The target was 2,4-dihydroxyhept-2-ene-1,7-dioic acid aldolase from Pseudomonas.

Target sequence: MPSSRAHVPTPDAARYLKRLCNHFAHKLPVELTDDRGLLPFDFGTCRLHATPSALLMDAESADAEGLERLQNVVVSHLDRFAWKEGQLPVNWQVA

Starting minibinder sequence: MSEEVAEKERDALNQFEGGISIEEADRLISEVIIALSRDRYGRPPDEAYFEEKKNEILYYARIGDYEKLADYLYLVGDDFYGY

The predicted pose of the binder on its target:
Amino acid sequence: MPSSRAHVPTPDAARYLKRLCNHFAHKLPVELTDDRGLLPFDFGTCRLHATPSALLMDAESADAEGLERLQNVVVSHLDRFAWKEGQLPVNWQVA
Amino acid sequence: MSEEVAEKERDALNQFEGGISIEEADRLISEVIIALSRDRYGRPPDEAYFEEKKNEILYYARIGDYEKLADYLYLVGDDFYGY
Repeated sequence: MPSSRAHVPTPDAARYLKRLCNHFAHKLPVELTDDRGLLPFDFGTCRLHATPSALLMDAESADAEGLERLQNVVVSHLDRFAWKEGQLPVNWQVA
Repeated sequence: MSEEVAEKERDALNQFEGGISIEEADRLISEVIIALSRDRYGRPPDEAYFEEKKNEILYYARIGDYEKLADYLYLVGDDFYGY
């Protein structure tokens, strides 16, 4: 199953986690705790973990096309939430 | 979403944080929603939809919650483009 992982350094990971999860909760059965989230899209699932120094993201999908779509959707929204800090560097690594 | 519309969205959010009148906030929010609709569908938004979304977002400008303002404006963007 295609999967990837990103480690996004930021002191605001918990805030981004909450904004991402609350945004998608309007559309998806999101799960959210103080430091973890689950975004279950039709085309793939993203799991999020906020630490004091980073936002950790784990993406998986049934195929490479779904994985790419998932990565793009998550990063585009993160960029919109974080645009004042400058674009956060997101580097997906095969997991 | 075109790069031009995305830049308009960001520019509007910058102006809110700089402190603007509610009248000017109304104008900027309106311009963004109209730009999204014209970019996606080539026409202005349905009037009832436009008034509903503009007023929902403008409420957050009135109470000074610019983070929620941005979040709800982003939800409108997703109405036109999907996720």

All structures and binding effects described here were computed rather than measured, and would need to be confirmed by experiment.

The first candidate carried E9->V in helix 1 of the binder, where the glutamate formed a salt bridge with target R80. Predicted affinity decreased, and the starting design was retained. The variant could not be placed reliably on the target, but valine cannot pair with arginine, so the lost charge was a plausible cause.

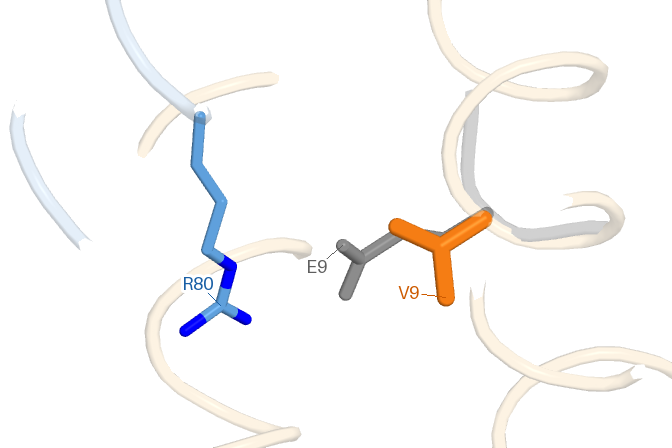
E9->V laid onto the starting pose beside target R80, with the old side chain gray, the new one orange and target residues blue. Throughout, dashed lines are the polar contacts of just the one model drawn; the text goes by what most predictions agree on, which may be fewer bonds.

Y83->V changed the binder's terminal loop residue, which lay against target F24, K27, L28, F41, F43 and V73. Predicted affinity was essentially unchanged, and the mutation was not adopted. Valine reached only F24 and V73 of this largely hydrophobic patch. New contacts elsewhere, including binder L75 and D78 against target K27, may have compensated.

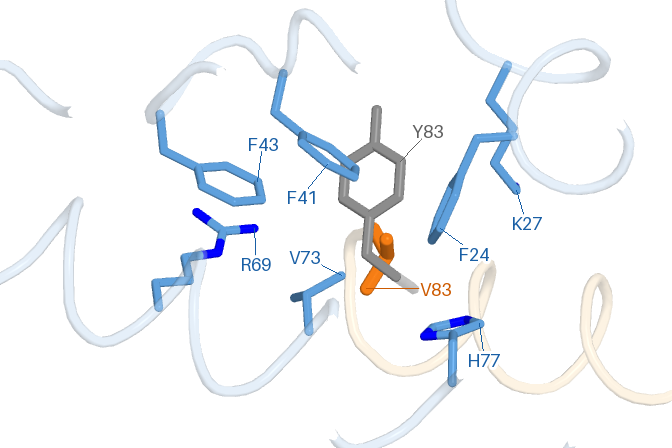
Y83->V among target F24, K27, F41, F43 and V73.

The next candidate combined N14->T, at a residue resting on target W83, with G77->W, at a helix 4 glycine that grazed target R80. It came out behind the starting design in the prediction and gave no dependable binding geometry. A tryptophan may have been too bulky for the glycine's place, although neither mutation was tested alone.

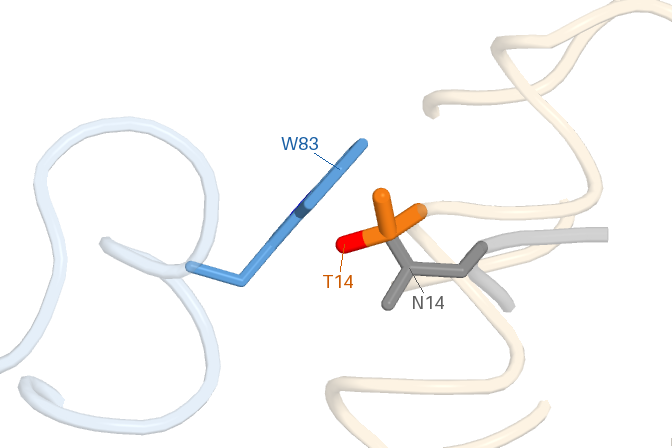
N14->T beside target W83.

R10->V replaced a helix 1 arginine that also lay against target W83. The mutation was computed to be unfavorable and was set aside. The bound arrangement was uncertain, but a short, branched valine would probably cover less of the indole ring than arginine, and it is less suited to a helix.

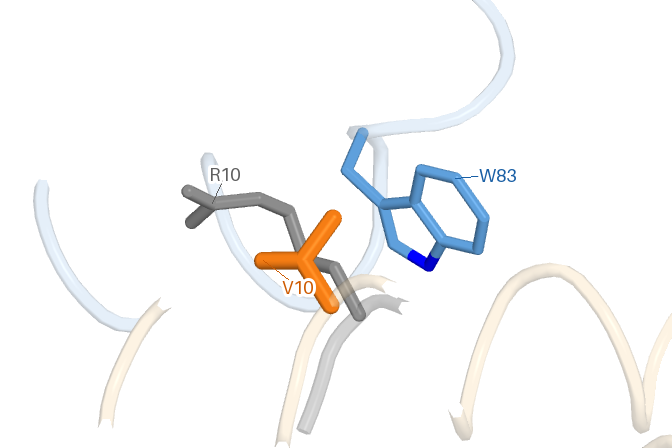
R10->V superimposed on the starting pose, next to target W83.

L13->F and Y74->F were made together. Binder L13 contacted target W83, while binder Y74, in helix 4, lay against target R80 and F81 and hydrogen-bonded with R80. Predicted affinity decreased, and no convincing complex emerged. Either crowding at position 13 or loss of the tyrosine hydroxyl could have been responsible.

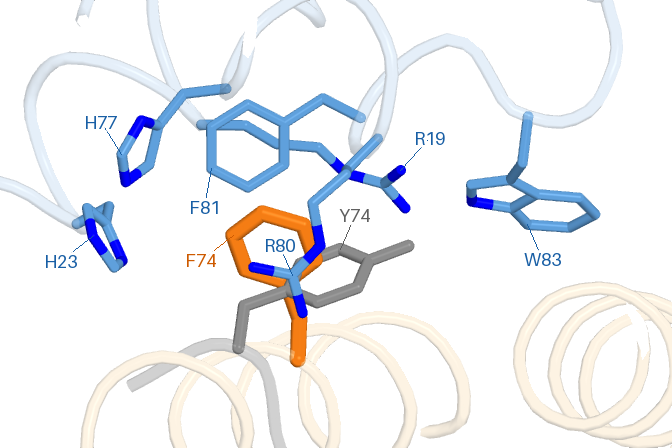
Y74->F with target R19, H23, H77, R80, F81 and W83.

N14->S shortened the binder asparagine that rested on target W83. The candidate came out about level with the starting design in the prediction and was not carried forward. Serine still touched the tryptophan, suggesting that the amide was dispensable in this setting.

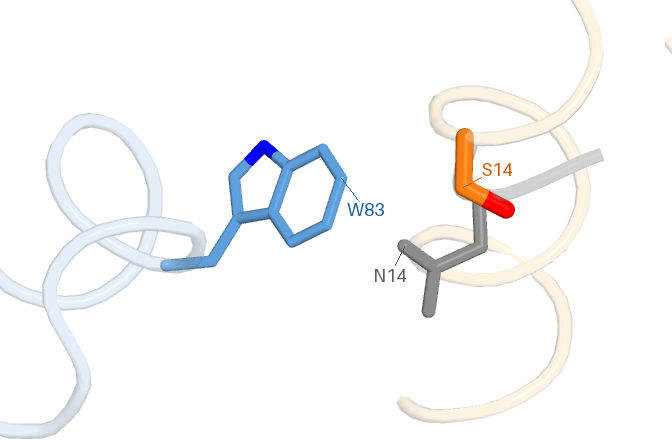
N14->S next to target W83.

In helix 4, E67->K reversed a charge that paired with target R15 and R19, and L75->S replaced a leucine lying against target H23 and H26. The pair was computed to be unfavorable. No trustworthy pose was obtained, though repulsion between lysine and the arginines could have added to the loss of the leucine's packing.

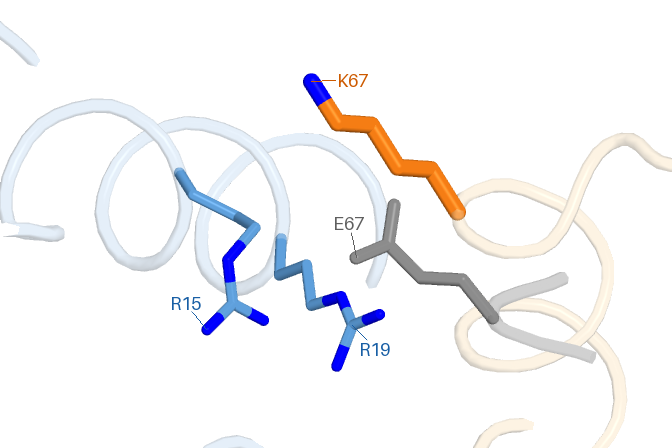
E67->K near target R15 and R19.

Y74->E put a carboxylate in place of the binder ring that contacted target R80 and F81. Predicted affinity decreased, and the binder's position was left unresolved. Despite the nearby arginine, this site appeared to need nonpolar surface more than a negative charge.

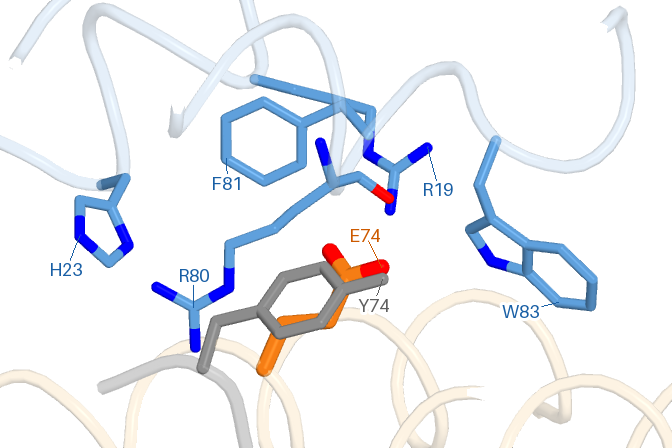
Y74->E overlaid on the starting pose among target R19, H23, R80, F81 and W83.

L75->S was then made alone, at the leucine contacting target H23 and H26. It came out behind the starting design in the prediction, without a well-defined complex. The serine was therefore a liability even with binder E67 intact, probably because it was too small and polar to cover the histidine rings.

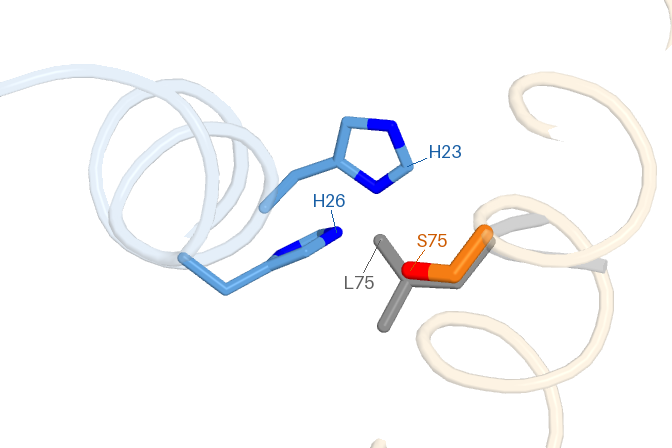
L75->S beside target H23 and H26.

Y83->W enlarged the binder's terminal ring, which sat against target F24, K27, L28, F41, F43 and V73. Predicted affinity increased, and this candidate became the best design so far. Tryptophan met the same residues and may have filled the patch more completely. Binder D71 also exchanged its salt bridge with target R19 for hydrogen bonds to target H23 and H26.

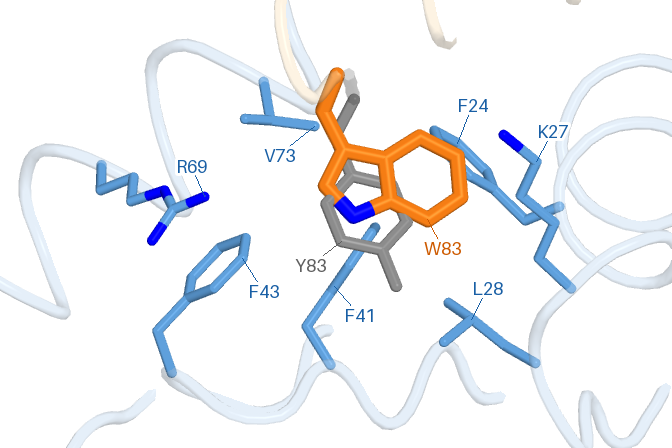
Binder Y83->W among target F24, K27, L28, F41, F43 and V73.

On that background, L36->Y changed a helix 2 residue with no persistent target contact, and Y74->I replaced the tyrosine that lay against target R80 and F81 and bonded to the R80 backbone. The candidate came out far ahead in the prediction, and both mutations were carried forward. Isoleucine packed against target H23, R80 and F81, whereas binder Y36 only brushed R80. Binder N14 and E17 also gained hydrogen bonds to target W83. A better hydrophobic fit at position 74 was a plausible explanation, but the contribution of Y36 could not be separated from it.

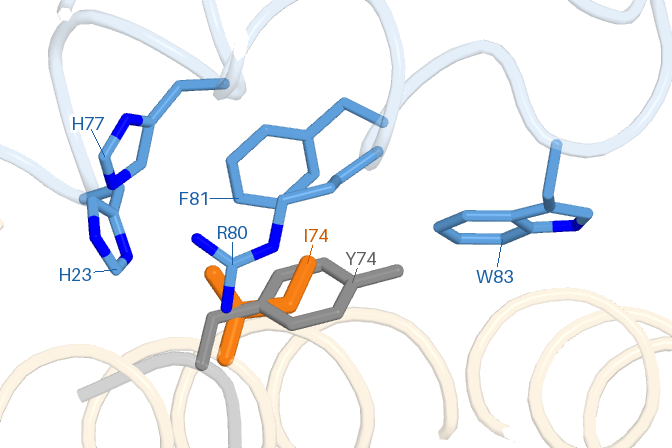
Y74->I with target H23, H77, R80, F81 and W83.

E9->Y and I74->D replaced, respectively, the salt-bridge partner of target R80 and the isoleucine contacting target H23, R80 and F81. Predicted affinity decreased sharply, and neither was kept. Tyrosine made only glancing contact with target R19 and R80, while aspartate paired with R19 but no longer packed against H23 or R80. The new ion pair apparently could not make up for the old one and the lost nonpolar contact.

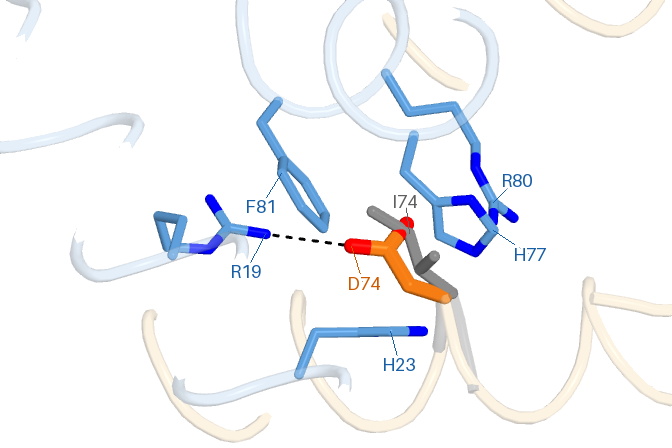
I74->D with target R19, H23, H77, R80 and F81.

N14->S was next combined with E17->D. Both original residues touched and hydrogen-bonded to target W83, and E17 also lay against target K84 in a salt bridge. The combination was computed to be unfavorable and was dropped. The salt bridge survived, but the hydrogen bonds to the tryptophan did not, suggesting that the shorter side chains lacked the necessary reach.

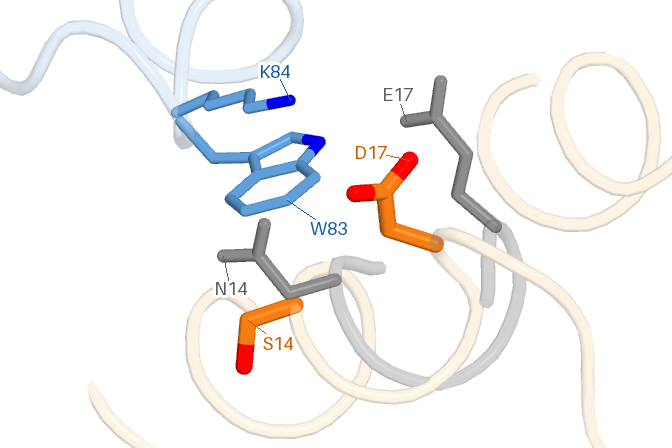
E17->D and N14->S beside target W83 and K84.

D78->S replaced a helix 4 aspartate that hydrogen-bonded to target H23 and H77 and paired with target R80. Predicted affinity increased, making this the best design so far. Serine merely skimmed target K27, but the backbone of binder G82 gained a hydrogen bond to that lysine, and binder D71 regained its salt bridge with target R19. The contacts did not clearly explain the gain; stripping water from the aspartate may have cost more than its bonds returned.

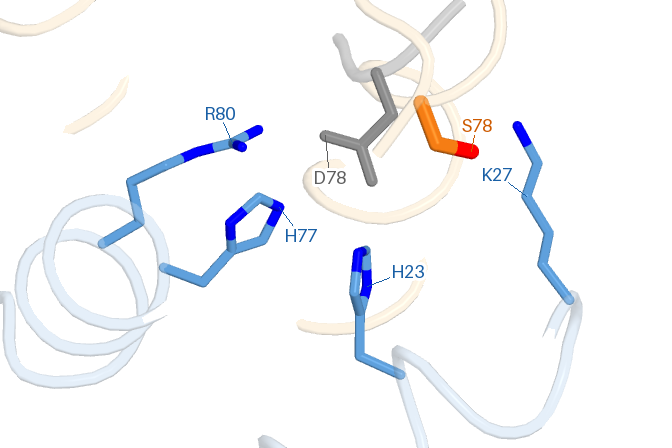
D78->S among target H23, K27, H77 and R80.

E9->Q neutralized the binder glutamate paired with target R80, while S78->Y enlarged the serine lightly touching target K27. This candidate came out far behind in the prediction and could not be positioned with confidence. The missing charge, crowding by the tyrosine, or both may have been to blame.

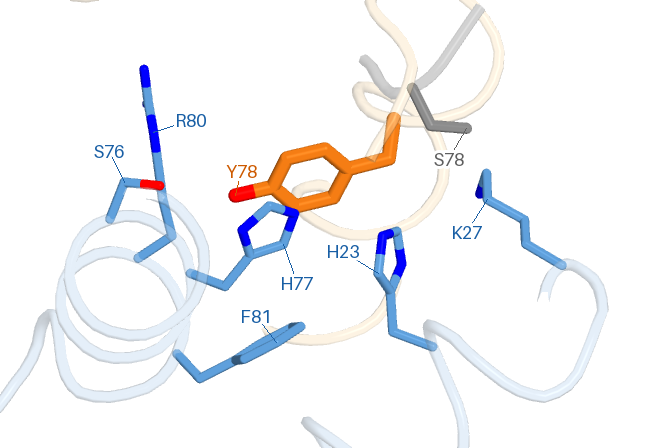
S78->Y with target H23, K27, S76, H77, R80 and F81.

F16->I altered a helix 1 residue without lasting target contact, and W83->Y restored the binder's terminal tyrosine where tryptophan had contacted target F24, K27, L28, F41, F43 and V73. Together they were computed to be favorable, and both were retained. Binder I16 made no sustained contact either, and tyrosine packed against only F24, F41 and F43 of the patch, while binder D71 gained packing against target R19 and F81. Because tryptophan had earlier been preferred, an indirect effect of I16 was possible, but the contacts left the cause open.

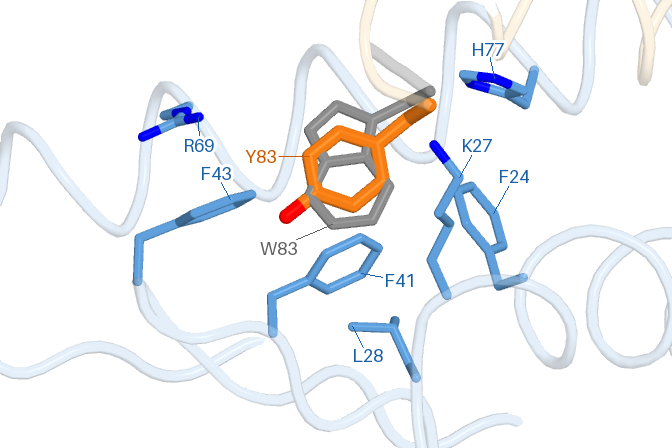
Binder W83->Y among target F24, K27, L28, F41 and F43.

E9->Q and D71->L removed the binder charges that paired with target R80 and R19, respectively; D71 had also touched target F81. Predicted affinity decreased greatly relative to the best design so far. Glutamine still lay against R80, and leucine met target N22, H23 and F81, but the salt bridges were gone, as was that between binder E67 and target R15. Packing seemed a poor substitute for charge pairing on this arginine-rich surface.

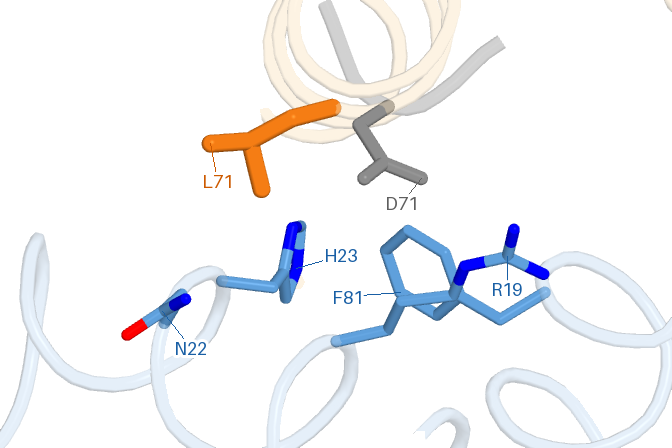
D71->L with target R19, N22, H23 and F81.

D71->W and L75->S replaced the aspartate contacting target R19 and F81 and the leucine resting on target H26. The candidate came out behind in the prediction and was not kept. Tryptophan lay against target N22, H23 and H26 and bonded to the N22 backbone, while serine scarcely reached H23. Losing the aspartate's salt bridge may have mattered, but L75->S had been unfavorable alone, so the tryptophan's own effect remained uncertain.

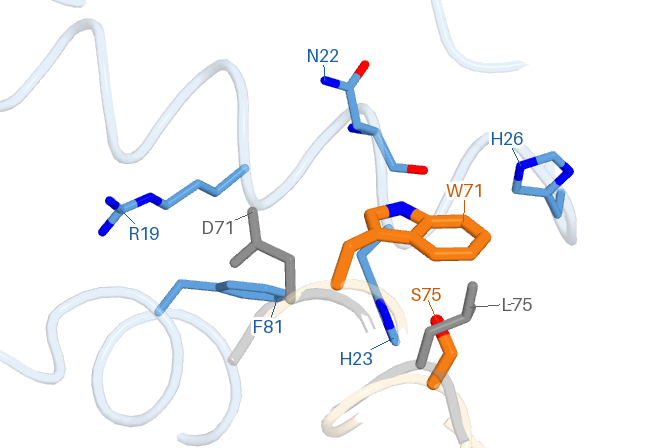
D71->W and L75->S with target R19, N22, H23, H26 and F81.

The best design overall carried F16->I, L36->Y, Y74->I and D78->S, and came out far ahead of the starting design in the prediction.

Its sequence was: MSEEVAEKERDALNQIEGGISIEEADRLISEVIIAYSRDRYGRPPDEAYFEEKKNEILYYARIGDYEKLADYLILVGSDFYGY

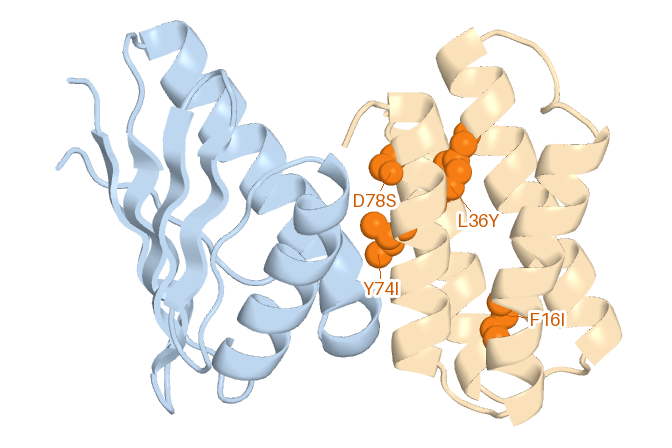
The final complex, with the target pale blue, the binder pale orange and side chains that differ from the start shown as orange spheres.

Taken together, the predictions favored a binder that met the target's basic residues with acidic side chains from helices 1 and 4: E9 with target R80, E17 with target K84, E67 with target R15 and R19, and D71 with target R19. They also favored nonpolar packing alongside those charges, with I74 against target R80 and F81, L75 against target H26, and binder R10, L13, E17 and A70 around target W83. At binder position 83, either tyrosine or tryptophan suited the patch formed by target F24, F41 and F43, although valine was tolerated. At binder position 78, a small, neutral serine was preferred to aspartate despite making less contact. Binder I16 and Y36 belonged to favorable pairs of mutations, but their separate value was not established.

The predictions disfavored valine at binder positions 9 and 10, an acid at 74 and serine at 75. On the less direct evidence of paired mutations, they also argued against other uncharged residues at 9, removing the negative charge at 67 or 71, shortening 14 and 17 together, and placing large rings at 77 or 78.